Nanobody against an AlpA family transcriptional regulator: the interface, change by change

R46 is the most distinctive residue of this site: an arginine on a target strand, carrying a positive charge beside the greasy side chains of L43 and L47. A binder here has to answer that charge and cover the nonpolar surface around it. The target is an AlpA family transcriptional regulator from unclassified Caudoviricetes, and the sequence used may be only one domain of it. The rest of the site runs from the N-terminal M1, N2 and P3 along a helix with Q6, F7, R8 and Q10 to Y11, then across the strands holding M41 and L43.

Target sequence: MNPAVQFREQYVTSGEIQRRVGISRSALTQAVQAGKFPAPMDLEERLHIWSRAEVEGNIAAWAKARNQNK

The binder is a nanobody, a single antibody domain that makes contact mainly through three loops, CDR1, CDR2 and CDR3. Both chains are numbered sequentially, not by an antibody scheme.

Starting design: EVQLVESGGGLVQPGGSLRLSCAASGRTSDLFVVGWFRQAPGQEREFVALIILGLDRTDYSDSAKGRFTISRDNAKNTVYLQMNSLKPEDTGVYFCAAIDYDDPDKDYWGQGTQVTVSS

The two are predicted to dock like this:
Amino acid sequence: MNPAVQFREQYVTSGEIQRRVGISRSALTQAVQAGKFPAPMDLEERLHIWSRAEVEGNIAAWAKARNQNK
Amino acid sequence: EVQLVESGGGLVQPGGSLRLSCAASGRTSDLFVVGWFRQAPGQEREFVALIILGLDRTDYSDSAKGRFTISRDNAKNTVYLQMNSLKPEDTGVYFCAAIDYDDPDKDYWGQGTQVTVSS
């Protein structure tokens, strides 16, 4: 067990969302600004994180929608 | 790079208390998660507690809830684990570990401090 595994059990980073959905950083930023994806917690303007429980459904739905349009 | 040094371990009777310290040095402004982990002989390392420094959010294992408190002192770059109502099952080597903003998938570990709870 290590701190990275423990952290990711409860939180999601921008990088994970981008990878799971297959989108760019700018696409994620635009979706947040447009209210299409929940707003992050901003750690000192250096890292955006989300509660995994709060956004897991949004990630899965977005990834599914992108996969169906490919 | 970041260096972590634990201290405060020792021998204590059941029901006793100890406060562990995790002192961080180096590029400490890049740290955002610090946690405590423990390992008993012949067992896997297990999670005890963590704190997200920028949010002051904490999480505890089931065995730690209600007995242990993780806290920090940013002025001293130190994270503490206050351990109360100690039991023989709490015996093990306690490690602090951290991850930073630049690579949350990399971790930094201290050398560990021994905690022994024995009558």

Both the structures and the outcomes below were computed, by a model that judges predicted interfaces; nothing was measured.

In the starting model, the binder's D30 (CDR1) and D102 (CDR3) formed salt bridges with the target's R46, and the binder's Y101 lay against R46, L43 and L47. The binder's F32, I52 and L55 covered F7, Y11, M41 and L43. Near the target's N-terminus, the binder's framework residues F37 and W109 joined A97, I99 and D107 of CDR3 around P3, while D105 paired with the target's R8. This design was the first reference, and each variant below was compared with the best design so far.

The first variant was I52W/D105E, and it was predicted to be harmful, so the reference stayed. I52, in CDR2, had sat against the target's F7, Y11 and L43, and D105, in CDR3, had held R8 through a salt bridge. The model gave no trustworthy placement for the variant, so its new contacts cannot be read. Tryptophan is much bulkier than isoleucine and may not have fitted, but glutamate's extra length could equally be to blame.

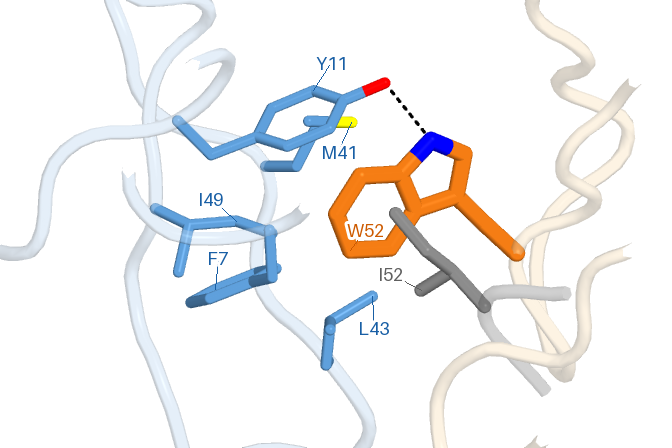
I52W beside the target's F7, Y11, M41, L43 and I49, with the old side chain in gray, the new one in orange and the target's residues in blue. Each close-up shows one of several predicted models, with close polar atoms joined by dashes; a bond that most other predictions lack is treated as absent in the text.

L50F/R57E changed two CDR2 residues and was predicted to be harmless, about level with the reference, which was kept. L50 had touched only the target's Q6; F50 reached Q6, F7 and Y11. R57 had rested on Y11, and E57 hardly met it. The broader aromatic contact may have offset what was lost at 57, though the pair cannot be separated.

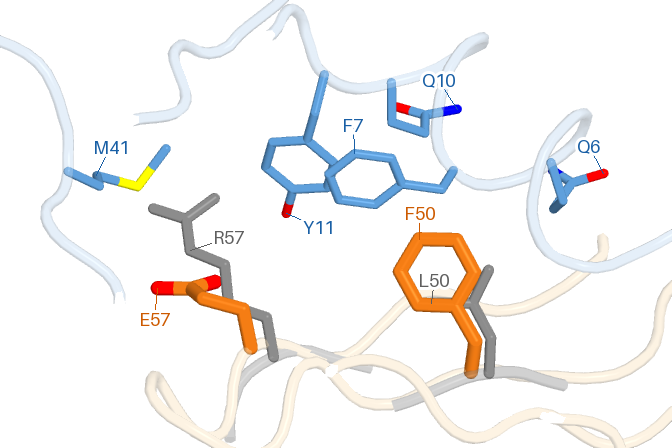
L50F and R57E near the target's Q6, F7, Q10, Y11 and M41.

D30G, a single change in CDR1, also came out as harmless in the prediction, and the reference was unchanged. It removed the acid that paired with the target's R46, since glycine has no side chain to replace it. The variant's own pose was uncertain, but the binder's D102 also paired with R46 in the reference, which may be why one acid could be spared.

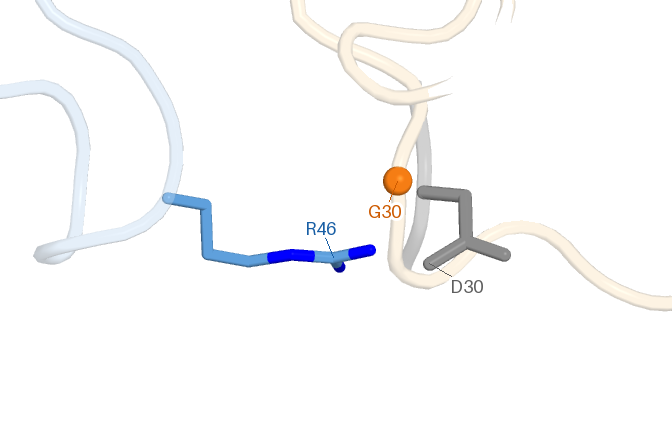
D30G by the target's R46, with the variant laid onto the earlier design's pose.

With R57Y/D102K, the prediction was harmful, and neither change was kept. R57 had lain on the target's Y11, and D102 had made a salt bridge with R46. No reliable pose came back. Lysine puts a positive charge where an acid had faced an arginine, so repulsion is a likely contributor, but the tyrosine at 57 was not tested apart from it.

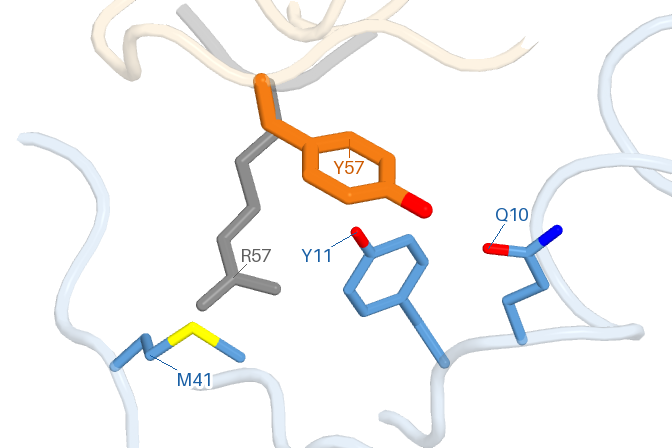
R57Y near the target's Q10, Y11 and M41, with the variant laid onto the earlier design's pose.

F32W/A97I paired a CDR1 change with a CDR3 change. It was expected to be harmful, and the reference stood. F32 had covered the target's F7, L43 and L47, while the small A97 had sat against P3. Both replacements are larger than the originals, so crowding is a fair guess, but the variant's placement was too uncertain to show where.

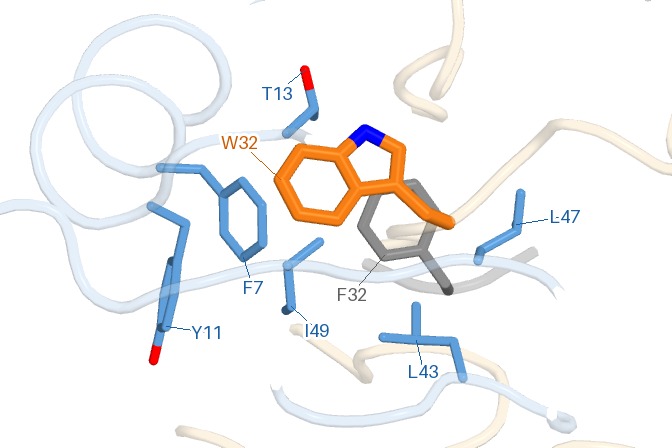
F32W among the target's F7, Y11, T13, L43, L47 and I49.

Next came D59Y/D105L, another variant predicted to be harmful and set aside. D59, in CDR2, had rested on the target's Q10, and D105 had been bonded to R8 by opposite charge. Both acids were gone, and leucine cannot form a salt bridge with R8. That loss may have mattered, though the modelled pose was not dependable and the share of each change is unknown.

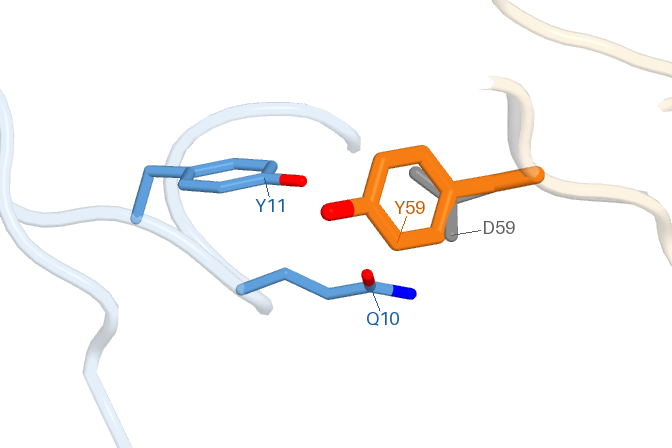
D59Y near the target's Q10 and Y11, with the variant laid onto the earlier design's pose.

L50S/Y101K was judged harmful by the model as well, leaving the reference in place. L50 had met the target's Q6, and Y101, in CDR3, had spread over L43, R46 and L47. Serine is smaller and more polar than leucine, and lysine brings a positive charge toward R46 in place of an aromatic ring. Either could have hurt, and without a firm pose the contacts cannot decide between them.

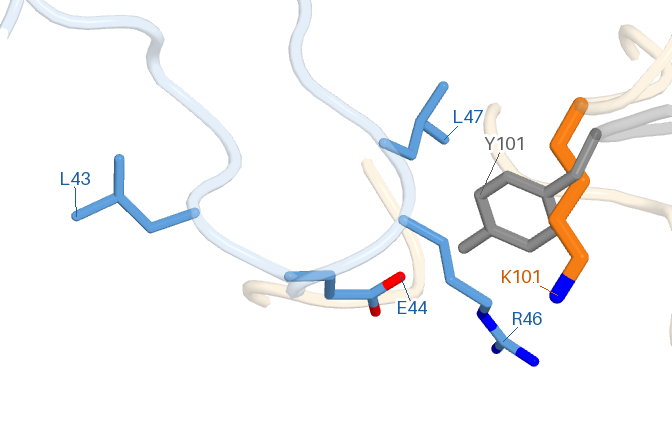
Y101K near the target's L43, E44, R46 and L47.

D107S was a single change near the end of CDR3. It was predicted to be helpful and became the new reference. Both the old aspartate and the new serine lay against the target's P3, so the contact itself does not account for the gain. One possible reason is that serine stays polar without placing a charge against a nonpolar proline.

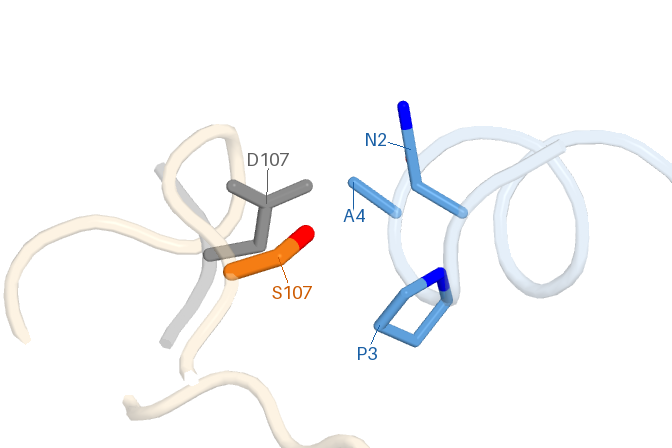
D107S near the target's N2, P3 and A4.

P104L/S107D put the aspartate back at 107 and changed a neighbouring CDR3 residue. The prediction was harmless, roughly equal to the reference, which kept its serine and its proline. P104 had only grazed the target's A4 and R8, whereas L104 rested on L47. D107 met P3 as S107 had. Since the reverse swap at 107 had just been favored, the leucine may have made up for the aspartate, a point this pair alone could not prove.

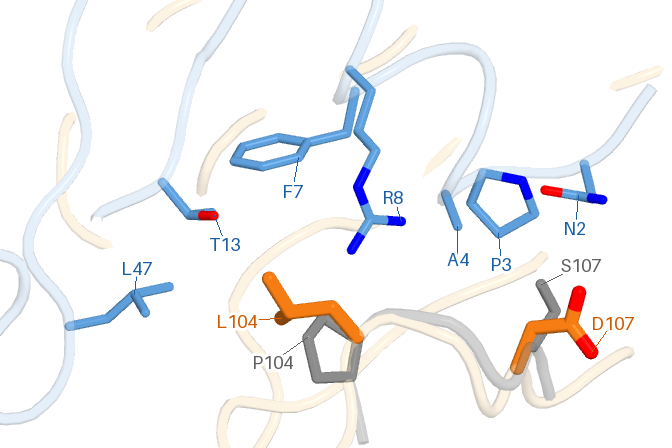
P104L and S107D near the target's N2, P3, A4, F7, R8, T13 and L47.

L50V changed one CDR2 residue and was predicted to be very harmful, so L50 remained. The leucine had rested on the target's Q6. Valine is also nonpolar but shorter, so lost reach is the simplest explanation. The model was unsure of the variant's pose, and the size of the drop is more than one lost contact would readily explain.

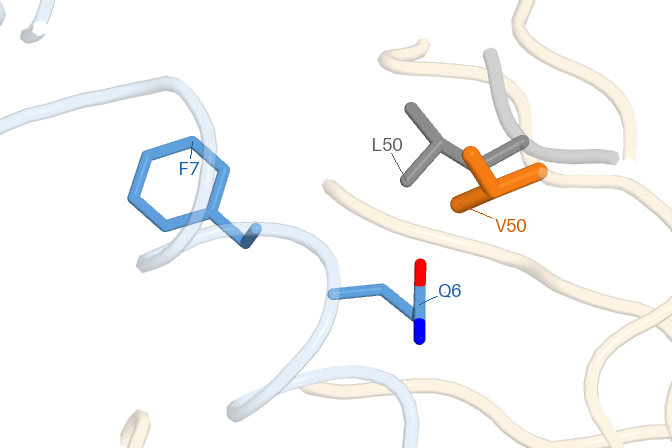
L50V near the target's Q6 and F7.

G54R, alone in CDR2, was predicted to be harmful, and G54 stayed. The glycine had made only slight contact with the target's E44. The arginine gained a salt bridge with E45 but also came close to R46, which carries the same charge. Elsewhere the binder's F32 moved off L43 and L47 onto I49, and I52 lost L43. Repulsion from R46 may have outweighed the new salt bridge.

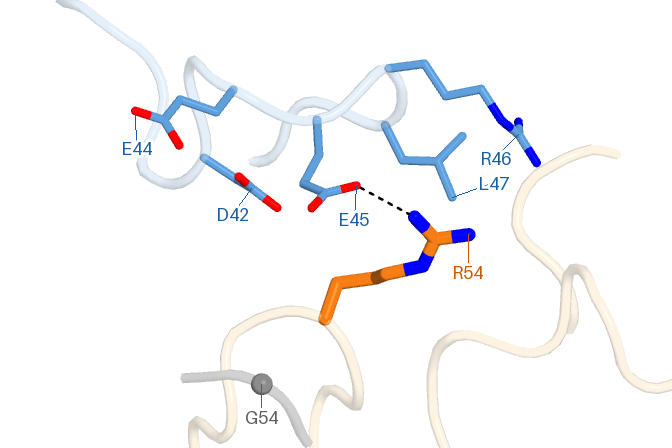
G54R among the target's D42, E44, E45, R46 and L47.

G54Q/P104L was predicted to be helpful, and both changes entered the reference. In CDR2, Q54 settled against the target's E44, which the glycine had barely met; in CDR3, L104 covered L47. The salt bridge between the binder's D102 and R46 was missing from this model, yet the prediction still improved. Glutamine offers a longer, polar and uncharged side chain, and leucine adds nonpolar surface, but the gain belongs to the pair.

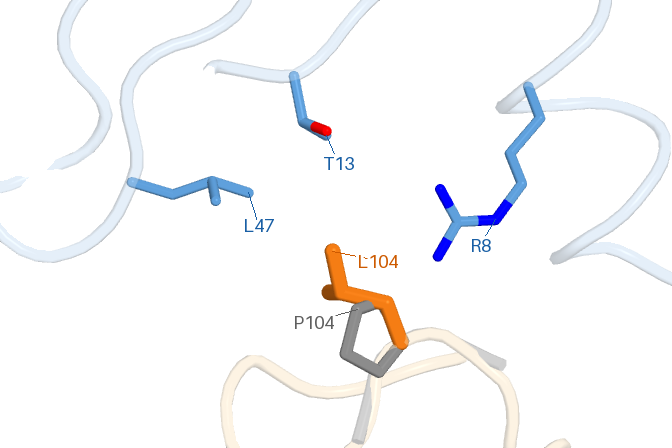
P104L near the target's R8, T13 and L47.

V33L/L50F was predicted to be helpful too, and both changes were carried forward. L33, in CDR1, kept the contact with the target's F7 that V33 had made. F50 went beyond L50's contact with Q6 to reach F7, Q10 and Y11 as well. The D102 salt bridge with R46 returned, Y101 hydrogen-bonded to E44, and the backbone of the binder's R45 bonded to that of the target's M1. The larger aromatic side chain probably contributed, though L33 was not tested separately.

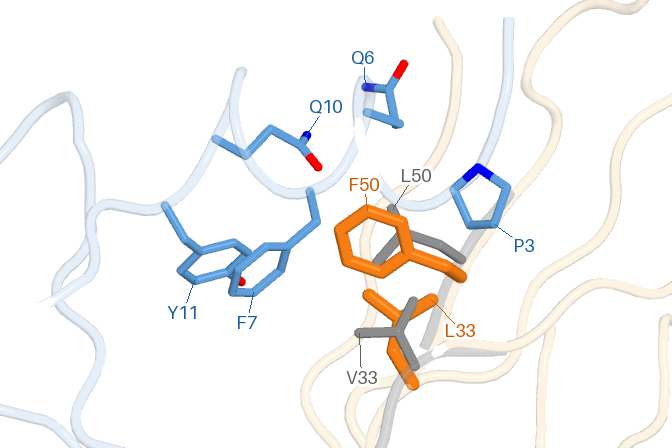
L50F and V33L near the target's P3, Q6, F7, Q10 and Y11.

D59Q/A98I was predicted to be very harmful, and the reference was retained. D59 had packed against the target's Q10 and hydrogen-bonded to Y11; Q59 kept the first contact and lost the second. I98, in CDR3, found no steady contact on the target. The binder's F37 also lost N2, F50 lost Q10, and the R45 backbone bond to M1 disappeared. The bulkier isoleucine may have disturbed the fit, but the pair leaves the cause open.

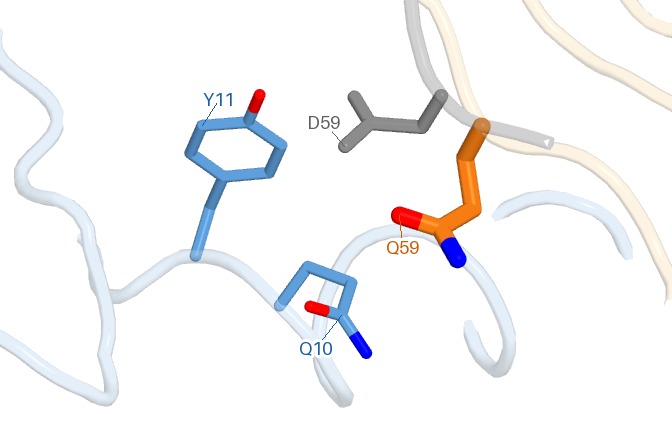
D59Q near the target's Q10 and Y11.

A97L/S107T, both in CDR3, was likewise expected to be very harmful, and neither change was adopted. All four side chains, old and new, touched the target's P3. What changed lay around them: the binder's F37 let go of N2, F50 of Q10 and I99 of A4. Both new side chains are larger than those they replaced, which suggests crowding, without saying which was responsible.

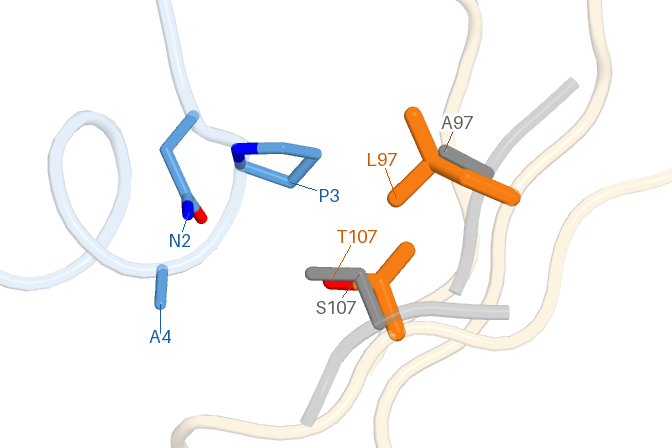
S107T and A97L near the target's N2, P3 and A4.

A97L on its own was again predicted to be very harmful, so A97 was kept. This isolated the leucine: with S107 untouched, the prediction still fell sharply. L97 touched the target's P3 just as A97 had, but F37 lost N2, F50 lost Q10, and the R45 backbone bond to M1 was gone. A larger side chain here probably forces the surrounding contacts to shift.

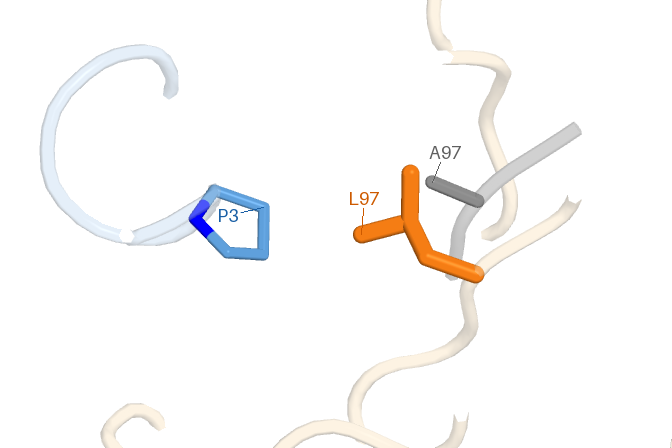
A97L beside the target's P3.

L55I/I99L exchanged leucine and isoleucine in opposite directions, in CDR2 and CDR3. The variant was predicted to be helpful, and both changes joined the reference. I55 rested on the target's M41 and L43, as L55 had, and L99 met P3, A4 and F7, as I99 had. The contacts therefore do not explain the gain. The swaps alter only the shape of the side chains, so a subtler difference in fit is possible.

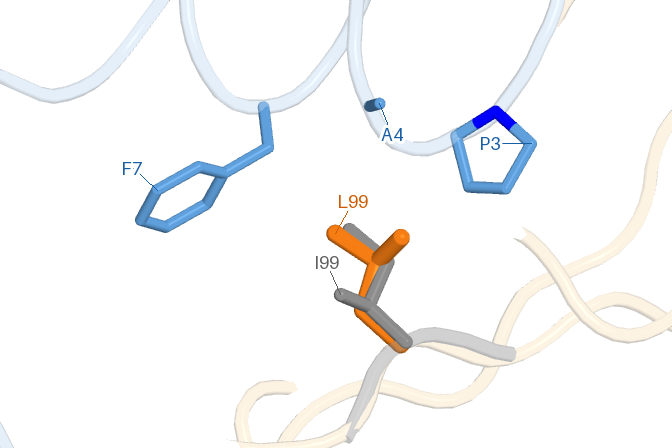
I99L near the target's P3, A4 and F7.

Q54N/I55L, two neighbours in CDR2, was predicted to be harmful, and the reference kept Q54 and I55. N54 held both the hydrogen bond and the packing with the target's E44, and L55 still covered M41 and L43. The losses came nearby, where the binder's R57 and D59 no longer packed against Y11. Asparagine is shorter than glutamine, which may have shifted the loop, but the return to leucine could also have done so.

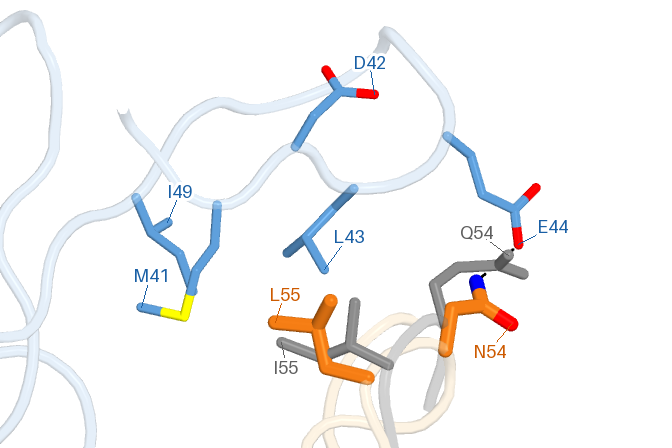
I55L and Q54N near the target's M41, D42, L43, E44 and I49.

The best design overall was therefore the reference carrying V33L, L50F, G54Q, L55I, I99L, P104L and D107S. It was predicted to bind far better than the starting design, through an interface the model placed with confidence.

Final design: EVQLVESGGGLVQPGGSLRLSCAASGRTSDLFLVGWFRQAPGQEREFVAFIILQIDRTDYSDSAKGRFTISRDNAKNTVYLQMNSLKPEDTGVYFCAALDYDDLDKSYWGQGTQVTVSS

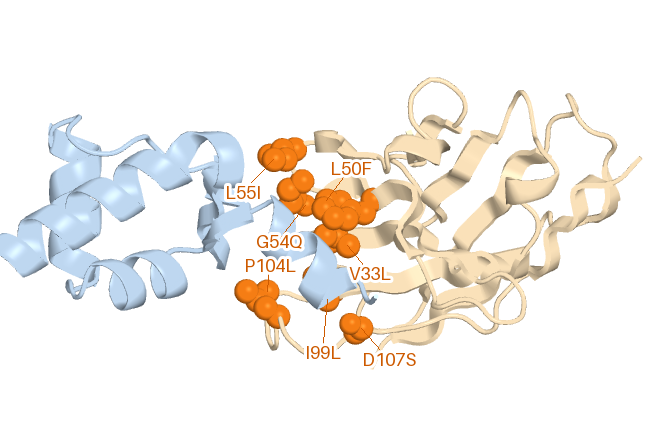
The whole final complex, with the target in pale blue, the binder in pale orange and the side chains that differ from the start as orange spheres.

For this target, the predictions favor a binder that covers the nonpolar patch, keeps acids near the arginines and stays small beside P3. At 50, they favor a large aromatic side chain: phenylalanine reached Q6, F7, Q10 and Y11, while valine alone was sharply disfavored. F32 and I52 also cover the patch, and tryptophan fared badly at each, though always with a second change. Nonpolar side chains suit 33, 55, 99 and 104, but the preferences for L33, I55, L99 and L104 rest on paired changes.

Around R46, the predictions favor keeping D102 and the aromatic Y101. D30 looks dispensable, at least while other partners remain. Added positive charge is best avoided: arginine at 54 was disfavored alone, and lysine at 101 or 102 was disfavored in pairs. At 54, a polar, uncharged glutamine facing E44 looks better, while asparagine did poorly only alongside another change. D105 opposite R8 and D59 opposite Q10 and Y11 are worth keeping, although their replacements were never tested alone.

Beside P3, A97 should stay small, since leucine there was very harmful by itself in the prediction. Serine is favored over aspartate at 107; threonine was tried only with the damaging A97L, so it remains unjudged. F37 and W109 complete the cover over the target's N-terminus, and changes that loosen F37 or the backbone bond from R45 to M1 deserve caution.